# Substitutions in a nanobody directed at a Kordia HPt domain

A helical phenylalanine, against which several nanobody side chains gathered, marked the modelled binding site on the HPt domain-containing protein from Kordia. All structures and changes in binding described here came from computational prediction and scoring, and none was measured experimentally.

Target sequence: MQLDSPNLSYIKELADGDAEFEASLIAILKKELPKEKEAFLESIRKQNYQNSAAHVHKIKHKISILGLEKSYDFAIAFEEDLKNDNPEQYDTFLKILQNMEEFLTTI

Starting nanobody: QLQLVESGGGLVQAGGSLRLSCTASGSGWAMGWFRQGPGKEREFVAVIFEYVDFTYYVDSVKGRFTISRDNAKNTLYLQMNSLKSEDTAVYYCAAEAYPRTDNYDYWGKGTRVTVSS

A model of the two together, with the target as the first chain:
């Protein structure tokens, strides 16, 4: 699967020229994403896939905030897979999270 | 289609308080309040997101207004304290039902707030 790249287009539309809005939202993403990623990874290690789906549900909102339309569609499907105890697409989801974290370090 | 209905507007003296409500027909992923004062452009007031611990306010209302939501009731609130005459406006509830659409695809018809001196 070709993954899209994180970007600020959605955040900039929301902020509508308000630099403090943009900076504040980015700061929250930087703070929350690592914690949510770790909670997701822990749920996978425990094979608690219902809980994993709940973590994906929360994380997909940050996927959307970073303008990742294709990755958001993937996250919807992956959340459903996890509800059916199917973690097969785990590596793809992990790559999406890594791309988001790498992007956030550059801004 | 998301339907939004505001309530709670009215006439209040400066220094007073009002609580606005916005009942939504379903979940909004991002919900906010906007206002339009006499002869002015509609302006952003506040926003709250689902599943992100982020709220944001326009400078002129920081410390006086509090946005909140009750997801079980699909209801958005705006607690307005220490009201000033410049807060006089029609207040609109707005929502984005899906993250990939235009910002604030859905709007209520508004509720009028008049702050008398």
């Amino acid at each position: 699967m070709q993954l899209d790249s994180p970007n600020l287009s959605y955040i900039k539309e929301l902020a509508d020229g308000d630099a403090e809005f943009e900076a504040s939202l980015i700061a929250i993403l930087k703070k929350e994403l690592p914690k949510e990623k770790e909670a997701f990874l822990e749920s996978i290690r425990k094979q608690n896939y219902q809980n994993s789906a709940a973590h994906v549900h929360k994380i997909k909102h940050k996927i959307s905030i970073l303008g990742l339309e294709k990755s958001y569609d993937f996250a919807i499907a992956f959340e459903e897979d996890l509800k059916n105890d199917n973690p097969e697409q785990y590596d793809t989801f992990l790559k999406i999270l890594q791309n988001m974290e790498e992007f956030l370090t550059t801004i | 289609q998301l339907q939004l209905v505001e309530s709670g507007g009215g006439l209040v003296q400066a220094g007073g308080s009002l609580r606005l409500s916005c009942t939504a027909s379903g979940s909004g992923w991002a919900m906010g309040w906007f206002r339009q004062g006499p002869g002015k452009e509609r302006e952003f007031v506040a926003v709250i997101f689902e599943y992100v611990d982020f709220t944001y306010y326009v400078d002129s209302v920081k410390g006086r207004f509090t946005i909140s939501r009750d997801n079980a009731k699909n209801t958005l609130y705006l607690q307005m304290n220490s009201l000033k005459s410049e807060d006089t406006a029609v207040y609109y509830c707005a929502a984005e039902a899906y993250p990939r659409t235009d910002n604030y695809d859905y709007w209520g018809k508004g509720t009028r707030v008049t702050v008398s001196s």

Residues are numbered sequentially along each chain, without an antibody numbering scheme. Each mutant was made from, and compared with, the best design up to that point, called the reference.

## Y56R

Binder Tyr56 lay against target Asp18, Glu20 and Phe21, forming hydrogen bonds to Asp18 and the Phe21 backbone. Its replacement by arginine was predicted to weaken binding severely. Arg56 retained only the Phe21 packing, and binder Trp29 and Pro99 lost interactions with target Tyr10 and Tyr72, respectively. Even beside acidic residues, a positive charge apparently could not replace the ring and its hydroxyl.

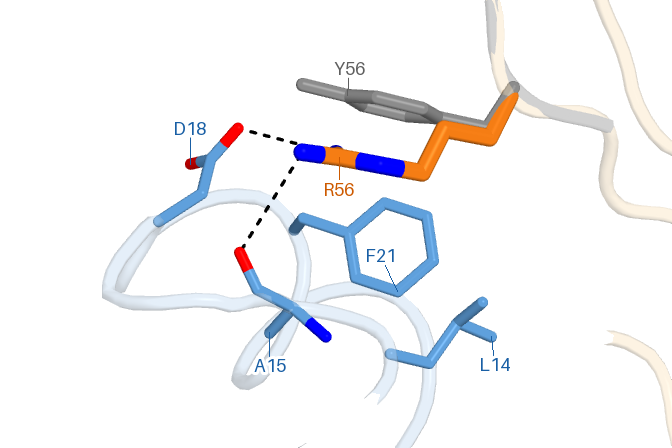
Y56R, with the old binder laid onto the new pose, showing the old side chain in gray, the new one in orange and target Leu14, Asp18 and Phe21 in blue. Here and below, any dashes link polar atoms that lie close in one sampled model; the discussion ignores those that don't recur across predictions.

## E50H and F54Q

This mutant changed binder Glu50, which grazed target His61, and binder Phe54, which rested on target Phe21, Ser24 and Leu25. It ranked far lower, and no reliable complex was obtained. Removing an aromatic ring from a largely hydrophobic patch was a plausible cause, although the two substitutions were not separated.

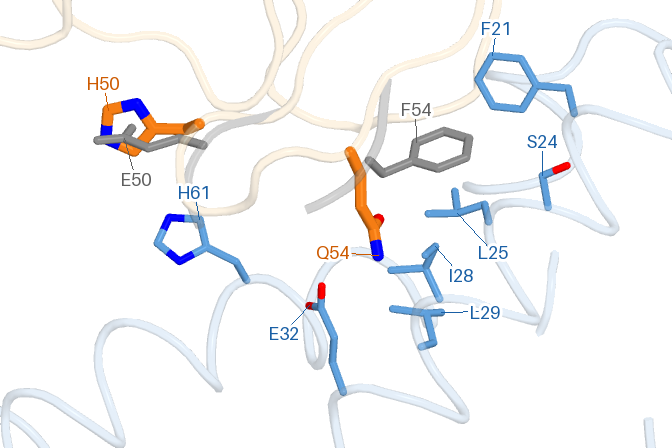
E50H and F54Q laid onto the earlier pose, near target Phe21, Ser24, Leu25 and His61.

## Y51I

Binder Tyr51 hydrogen-bonded to target His57 and packed against His57, Lys58 and His61. With isoleucine there, the ranking was essentially unchanged, and the reference was kept. Ile51 gave up His57 but held the other contacts, while binder Phe49 and Val52 reached target Ile65. Nonpolar packing seemed sufficient at this position.

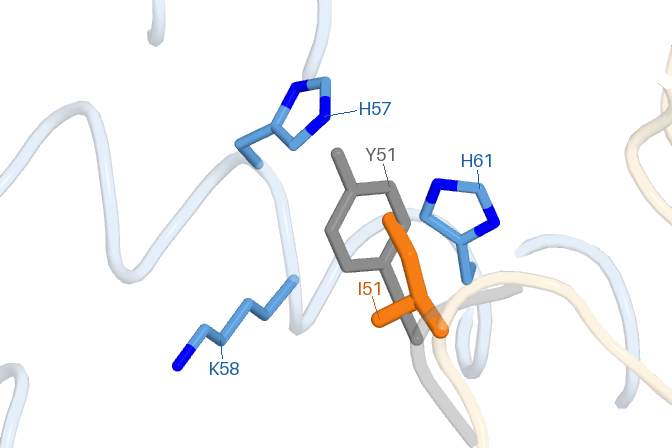
Y51I beside target His57, Lys58 and His61.

## E50S and F54R

Serine replaced binder Glu50, at the edge of target His61, and arginine replaced binder Phe54, on target Phe21, Ser24 and Leu25. The calculation strongly disfavored the pair and could not place the nanobody with confidence. As with glutamine, a polar residue at 54 probably suited the patch poorly, but both mutants also lacked Glu50.

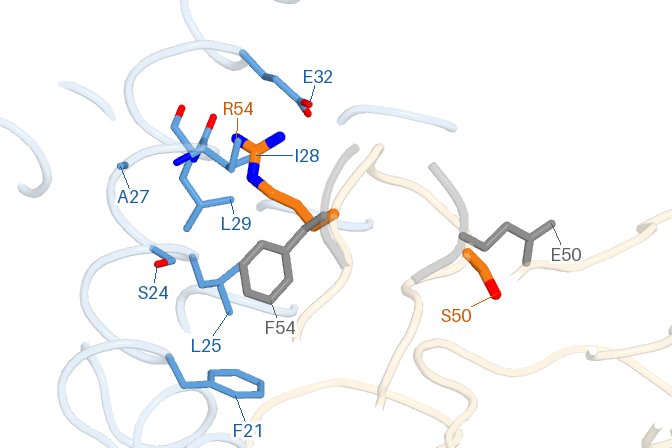
E50S and F54R laid onto the earlier pose, near target Phe21, Ser24, Leu25 and Ile28.

## W29H and D102P

Binder Trp29 contacted target Tyr10, His61 and Ile65 and hydrogen-bonded to Tyr10, whereas binder Asp102 had no stable partner. Together, W29H and D102P were predicted to boost binding, and this mutant became the reference. His29 kept His61 and Ile65, Pro102 settled against target Tyr10, Glu13 and Leu14, and binder Phe49 gained Ile65. Added packing or removal of a negative charge near Glu13 may have helped, though neither substitution was tested alone.

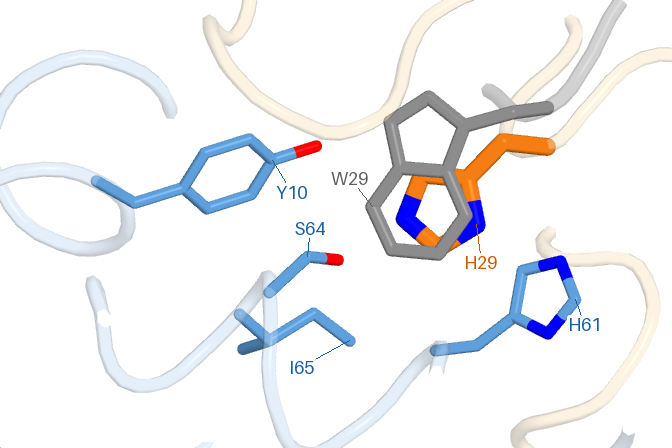
W29H with target Tyr10, His61, Ser64 and Ile65.

## P102I

Binder Pro102, lying on target Tyr10, Glu13 and Leu14, was changed to isoleucine. The mutant was equivalent by the score and was not adopted. Ile102 only brushed Glu13, which suggested that the proline's packing was dispensable.

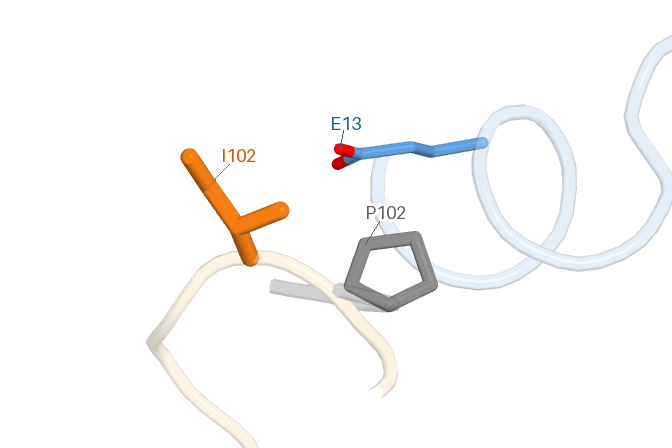
P102I near target Glu13, with the old binder laid onto the new pose.

## E96P

Proline replaced binder Glu96, which packed against target Tyr10 and hydrogen-bonded to it. Predicted binding held steady, and Glu96 stayed. Pro96 made only glancing contact with target Leu14. Elsewhere, binder Tyr51 regained its bond to target His57 and binder Pro99 left target Ser64. The Glu96 hydrogen bond appeared unnecessary.

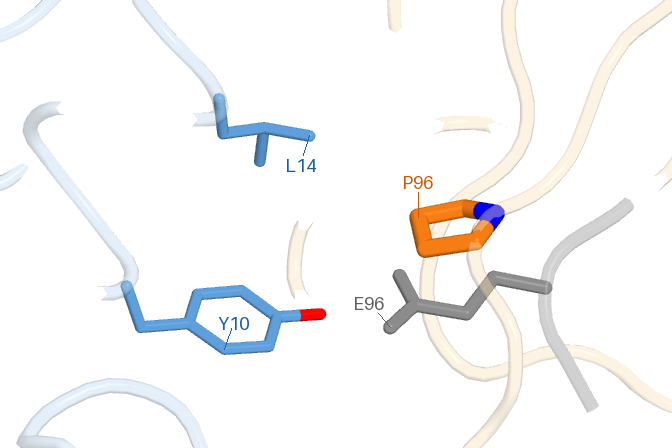
E96P beside target Tyr10 and Leu14.

## H29V

Binder His29, which sat against target His61 and Ile65, was exchanged for valine. The calculation had no clear preference, leaving the reference in place. Val29 merely skimmed target Tyr10 and Ser64, so a ring at this position probably contributed little.

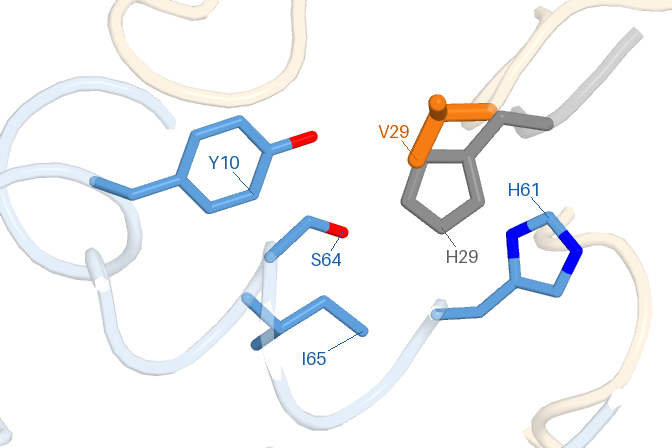
H29V with target Tyr10, His61, Ser64 and Ile65.

## V52K

Binder Val52 lay loosely among target Leu25, Ile28, Glu32, Lys62 and Ile65. Lysine here was predicted to diminish binding sharply. No dependable pose emerged, but a long cationic side chain may have been hard to accommodate among the hydrophobic residues and next to target Lys62, despite the nearby glutamate.

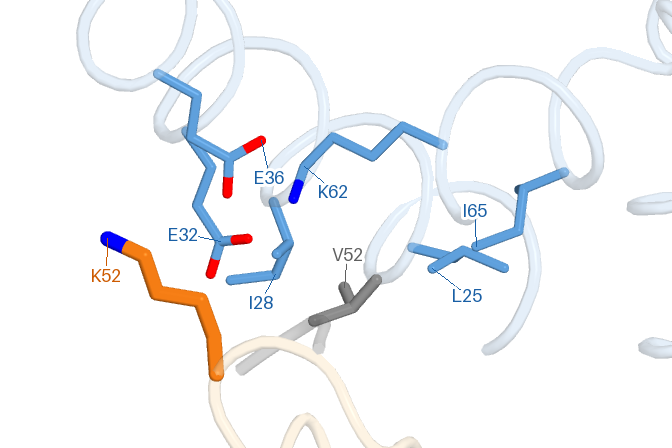
V52K laid onto the earlier pose, among target Leu25, Ile28, Glu32, Lys62 and Ile65.

## P99W

Binder Pro99 touched target Ser64 and Tyr72. The tryptophan mutant ranked level with the reference and was set aside. Trp99 kept only Tyr72, and binder Pro102 lost target Leu14. The site seemed to tolerate the extra bulk without making use of it.

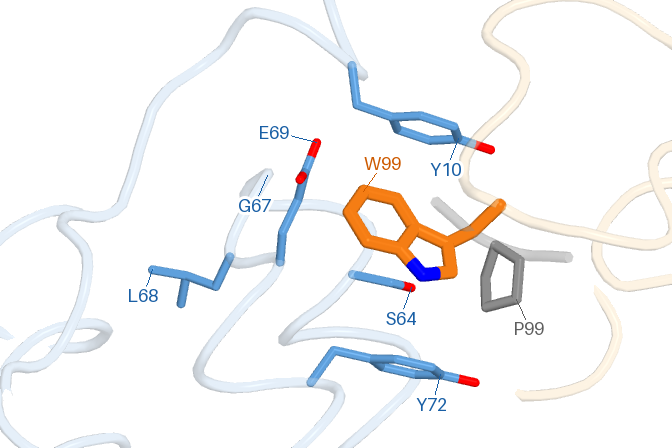
P99W near target Ser64, Glu69 and Tyr72.

## H29W and E96Q

Binder His29, on target His61 and Ile65, reverted to tryptophan, while binder Glu96, bonded to target Tyr10, became glutamine. The combination was neutral by the score and was not retained. Both new residues hydrogen-bonded to Tyr10, and Trp29 kept the histidine's packing. This hinted that the earlier gain had not depended on His29, although E96Q complicated the comparison.

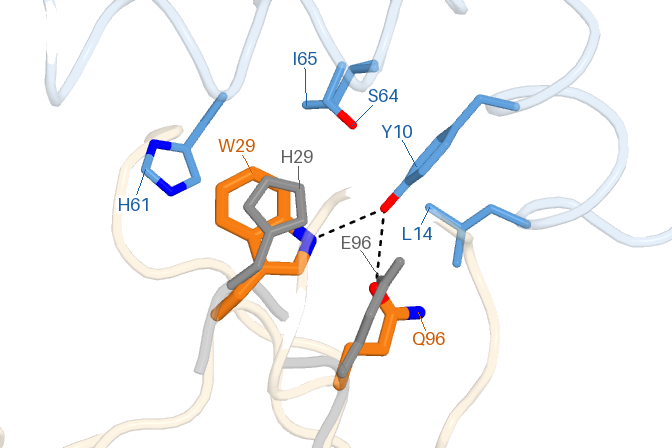
H29W and E96Q with target Tyr10, Leu14, His61 and Ile65.

## F49W

Binder Phe49, packed against target Leu14 and Ile65, was enlarged to tryptophan. The mutant was markedly inferior by the score. Trp49 kept both partners and added target Leu25, so the contacts did not explain the result. The larger ring may have fitted the space poorly.

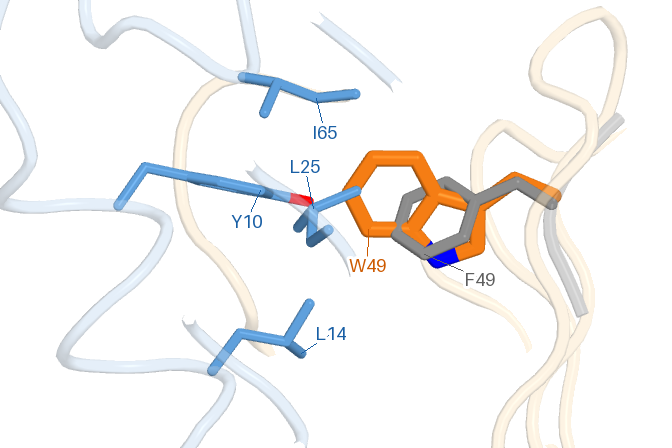
F49W among target Tyr10, Leu14, Leu25 and Ile65.

## Y98D

Binder Tyr98 made no persistent contact with the target. Aspartate in its place was predicted to strengthen binding and was carried into the new reference. Asp98 also lacked a stable partner, but binder Tyr51 bonded to target His57 and binder Arg100 packed against target Glu69 and Tyr72, while binder Pro99 lost its packing against target Ser64. The effect was presumably indirect, perhaps through loop conformation.

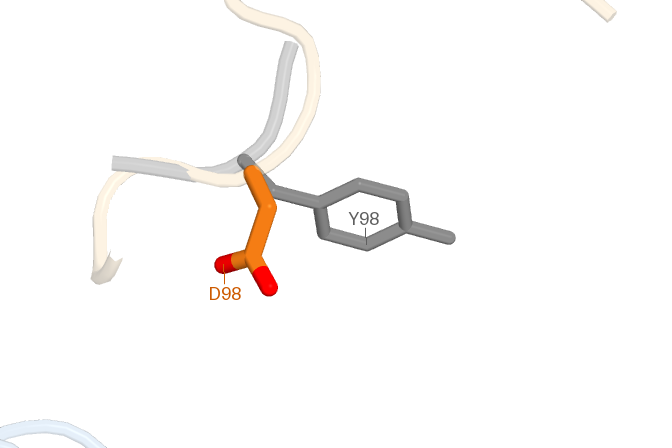
Y98D, with no target residue close enough to be drawn.

## Y56L

Leucine replaced binder Tyr56, which still engaged target Asp18, Glu20 and Phe21. This mutant ranked far below the reference. Leu56 touched only Phe21, although binder Val52 gained target Ile28. Leucine and arginine had forfeited the same interactions, suggesting that the position needed tyrosine's combination of broad packing and hydrogen bonding.

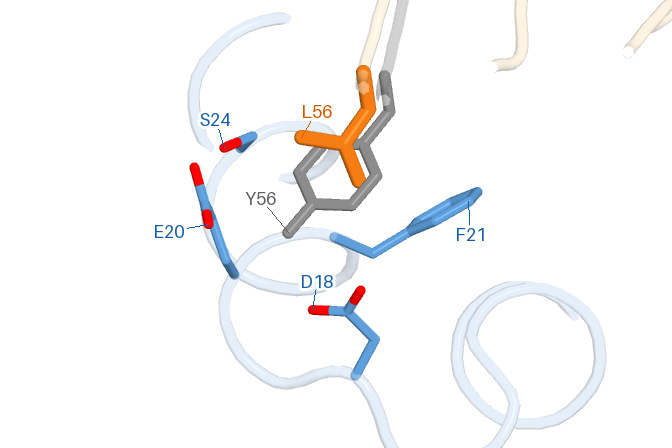
Y56L beside target Asp18, Glu20, Phe21 and Ser24.

## E96Q

Binder Glu96, the partner of target Tyr10, was changed to glutamine on its own. Predicted binding was much the same, so the reference stood. Gln96 preserved the hydrogen bond without the packing, and binder Arg100 lost target Glu69. The negative charge at 96 seemed unimportant.

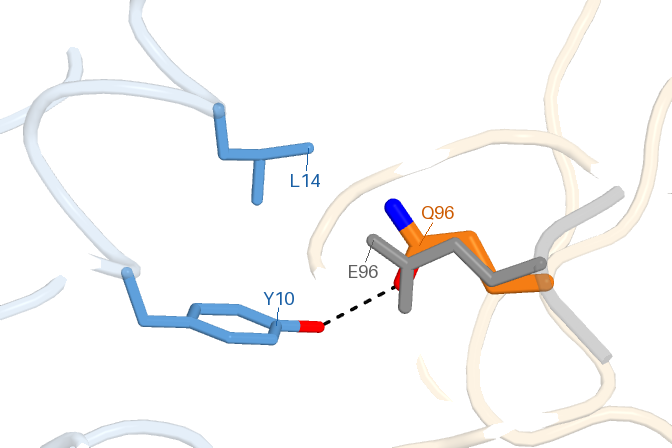
E96Q beside target Tyr10 and Leu14.

## V52L and D53E

Two binder residues were lengthened: Val52, loosely surrounded by target residues including Ile28 and Ile65, and Asp53, which made a backbone hydrogen bond to target Glu32 despite their like charges. The pair was neither favored nor disfavored and was not kept. Leu52 packed against Ile28 and Ile65, Glu53 maintained the bond without the close approach of charges, and binder Phe54 reached Ile28. Fuller packing here evidently offered no net advantage.

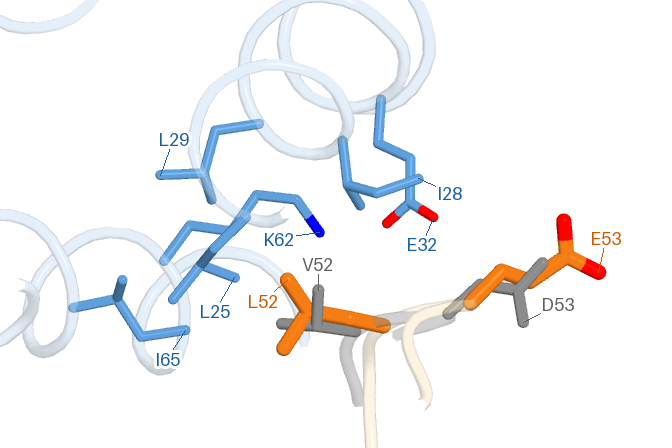
V52L and D53E near target Ile28, Glu32 and Ile65.

## E96Q and R100G

The glutamine substitution facing target Tyr10 was combined with glycine in place of binder Arg100, which contacted target Glu69 and Tyr72 and formed a salt bridge with Asp73. The mutant ranked alongside the reference without displacing it. Gln96 still bonded to Tyr10, Gly100 scarcely reached target Ser64, and binder Phe54 gained target Ile28. The salt bridge appeared expendable, as solvent-exposed ion pairs often are.

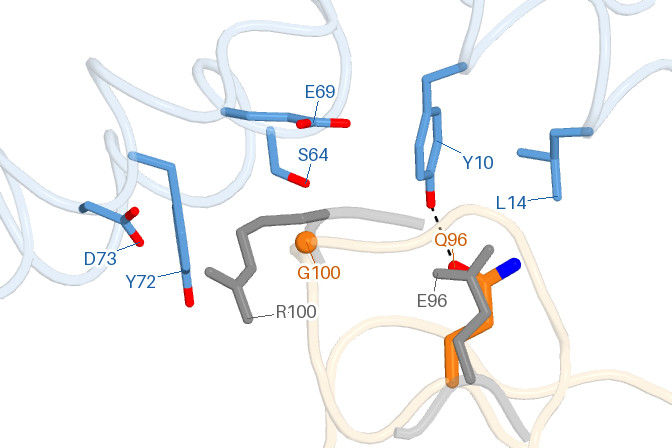
E96Q and R100G with target Tyr10, Glu69, Tyr72 and Asp73.

## D53N

Binder Asp53, whose charge lay close to that of target Glu32, was converted to asparagine. The result was comparable by the score, and Asp53 remained. Asn53 kept the backbone hydrogen bond while removing the like-charge pairing, implying that any repulsion had been minor.

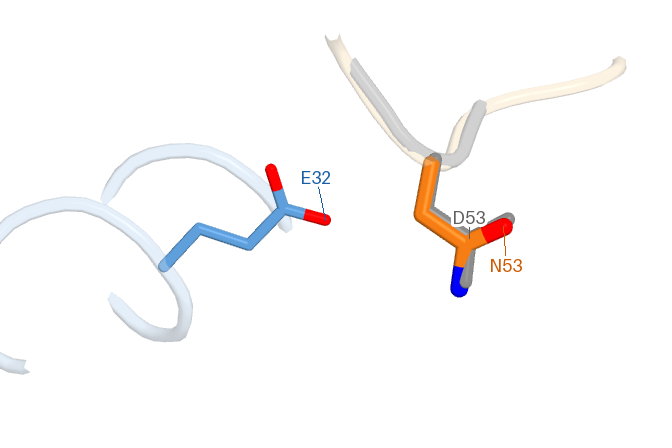
D53N beside target Glu32.

## H29F

In the current reference, binder His29 hydrogen-bonded to target Tyr10 and lay against His61 and Ile65. Phenylalanine left predicted binding about the same and was not adopted. Phe29 kept the packing without the bond, and binder Arg100 lost target Glu69. As with valine, a polar group seemed unnecessary here.

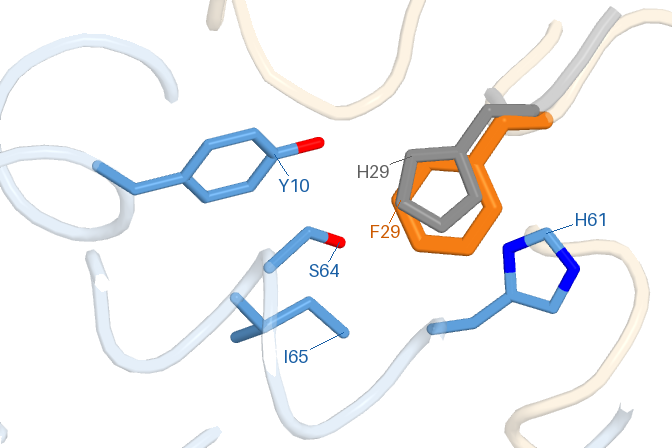
H29F with target Tyr10, His61, Ser64 and Ile65.

## Final design and preferences of the target

The best design carried W29H, Y98D and D102P. It ranked higher than the starting nanobody, and its interface was predicted with confidence.

Final nanobody: QLQLVESGGGLVQAGGSLRLSCTASGSGHAMGWFRQGPGKEREFVAVIFEYVDFTYYVDSVKGRFTISRDNAKNTLYLQMNSLKSEDTAVYYCAAEADPRTPNYDYWGKGTRVTVSS

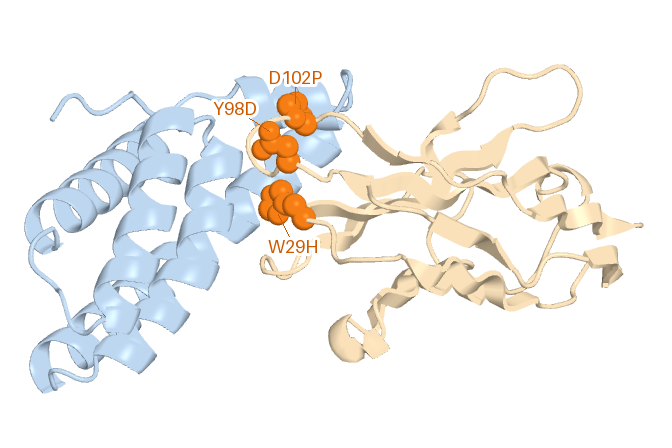
The whole final complex, with the target in pale blue, the binder in pale orange and side chains that differ from the start as orange spheres.

The predictions favored an aromatic and nonpolar binder surface over target Leu14, Phe21, Leu25 and Ile65. The clearest preference was for tyrosine at binder position 56, where it both covered target Phe21 and hydrogen-bonded to Asp18. Phenylalanine was preferred to tryptophan at 49, and valine or leucine suited 52. Binder Phe54 probably belonged to this core as well, though it was only ever changed together with Glu50.

In the binder's long third loop, the calculation favored aspartate over tyrosine at 98. Proline at 102 was part of a favored pair, and isoleucine served about equally. Binder positions 29, 51, 53, 96, 99 and 100 accepted the alternatives tried, even when a hydrogen bond or salt bridge was lost.

The changes to avoid, by these predictions, were arginine or leucine at 56, lysine at 52, a larger ring at 49, and polar replacements of Phe54 combined with loss of Glu50.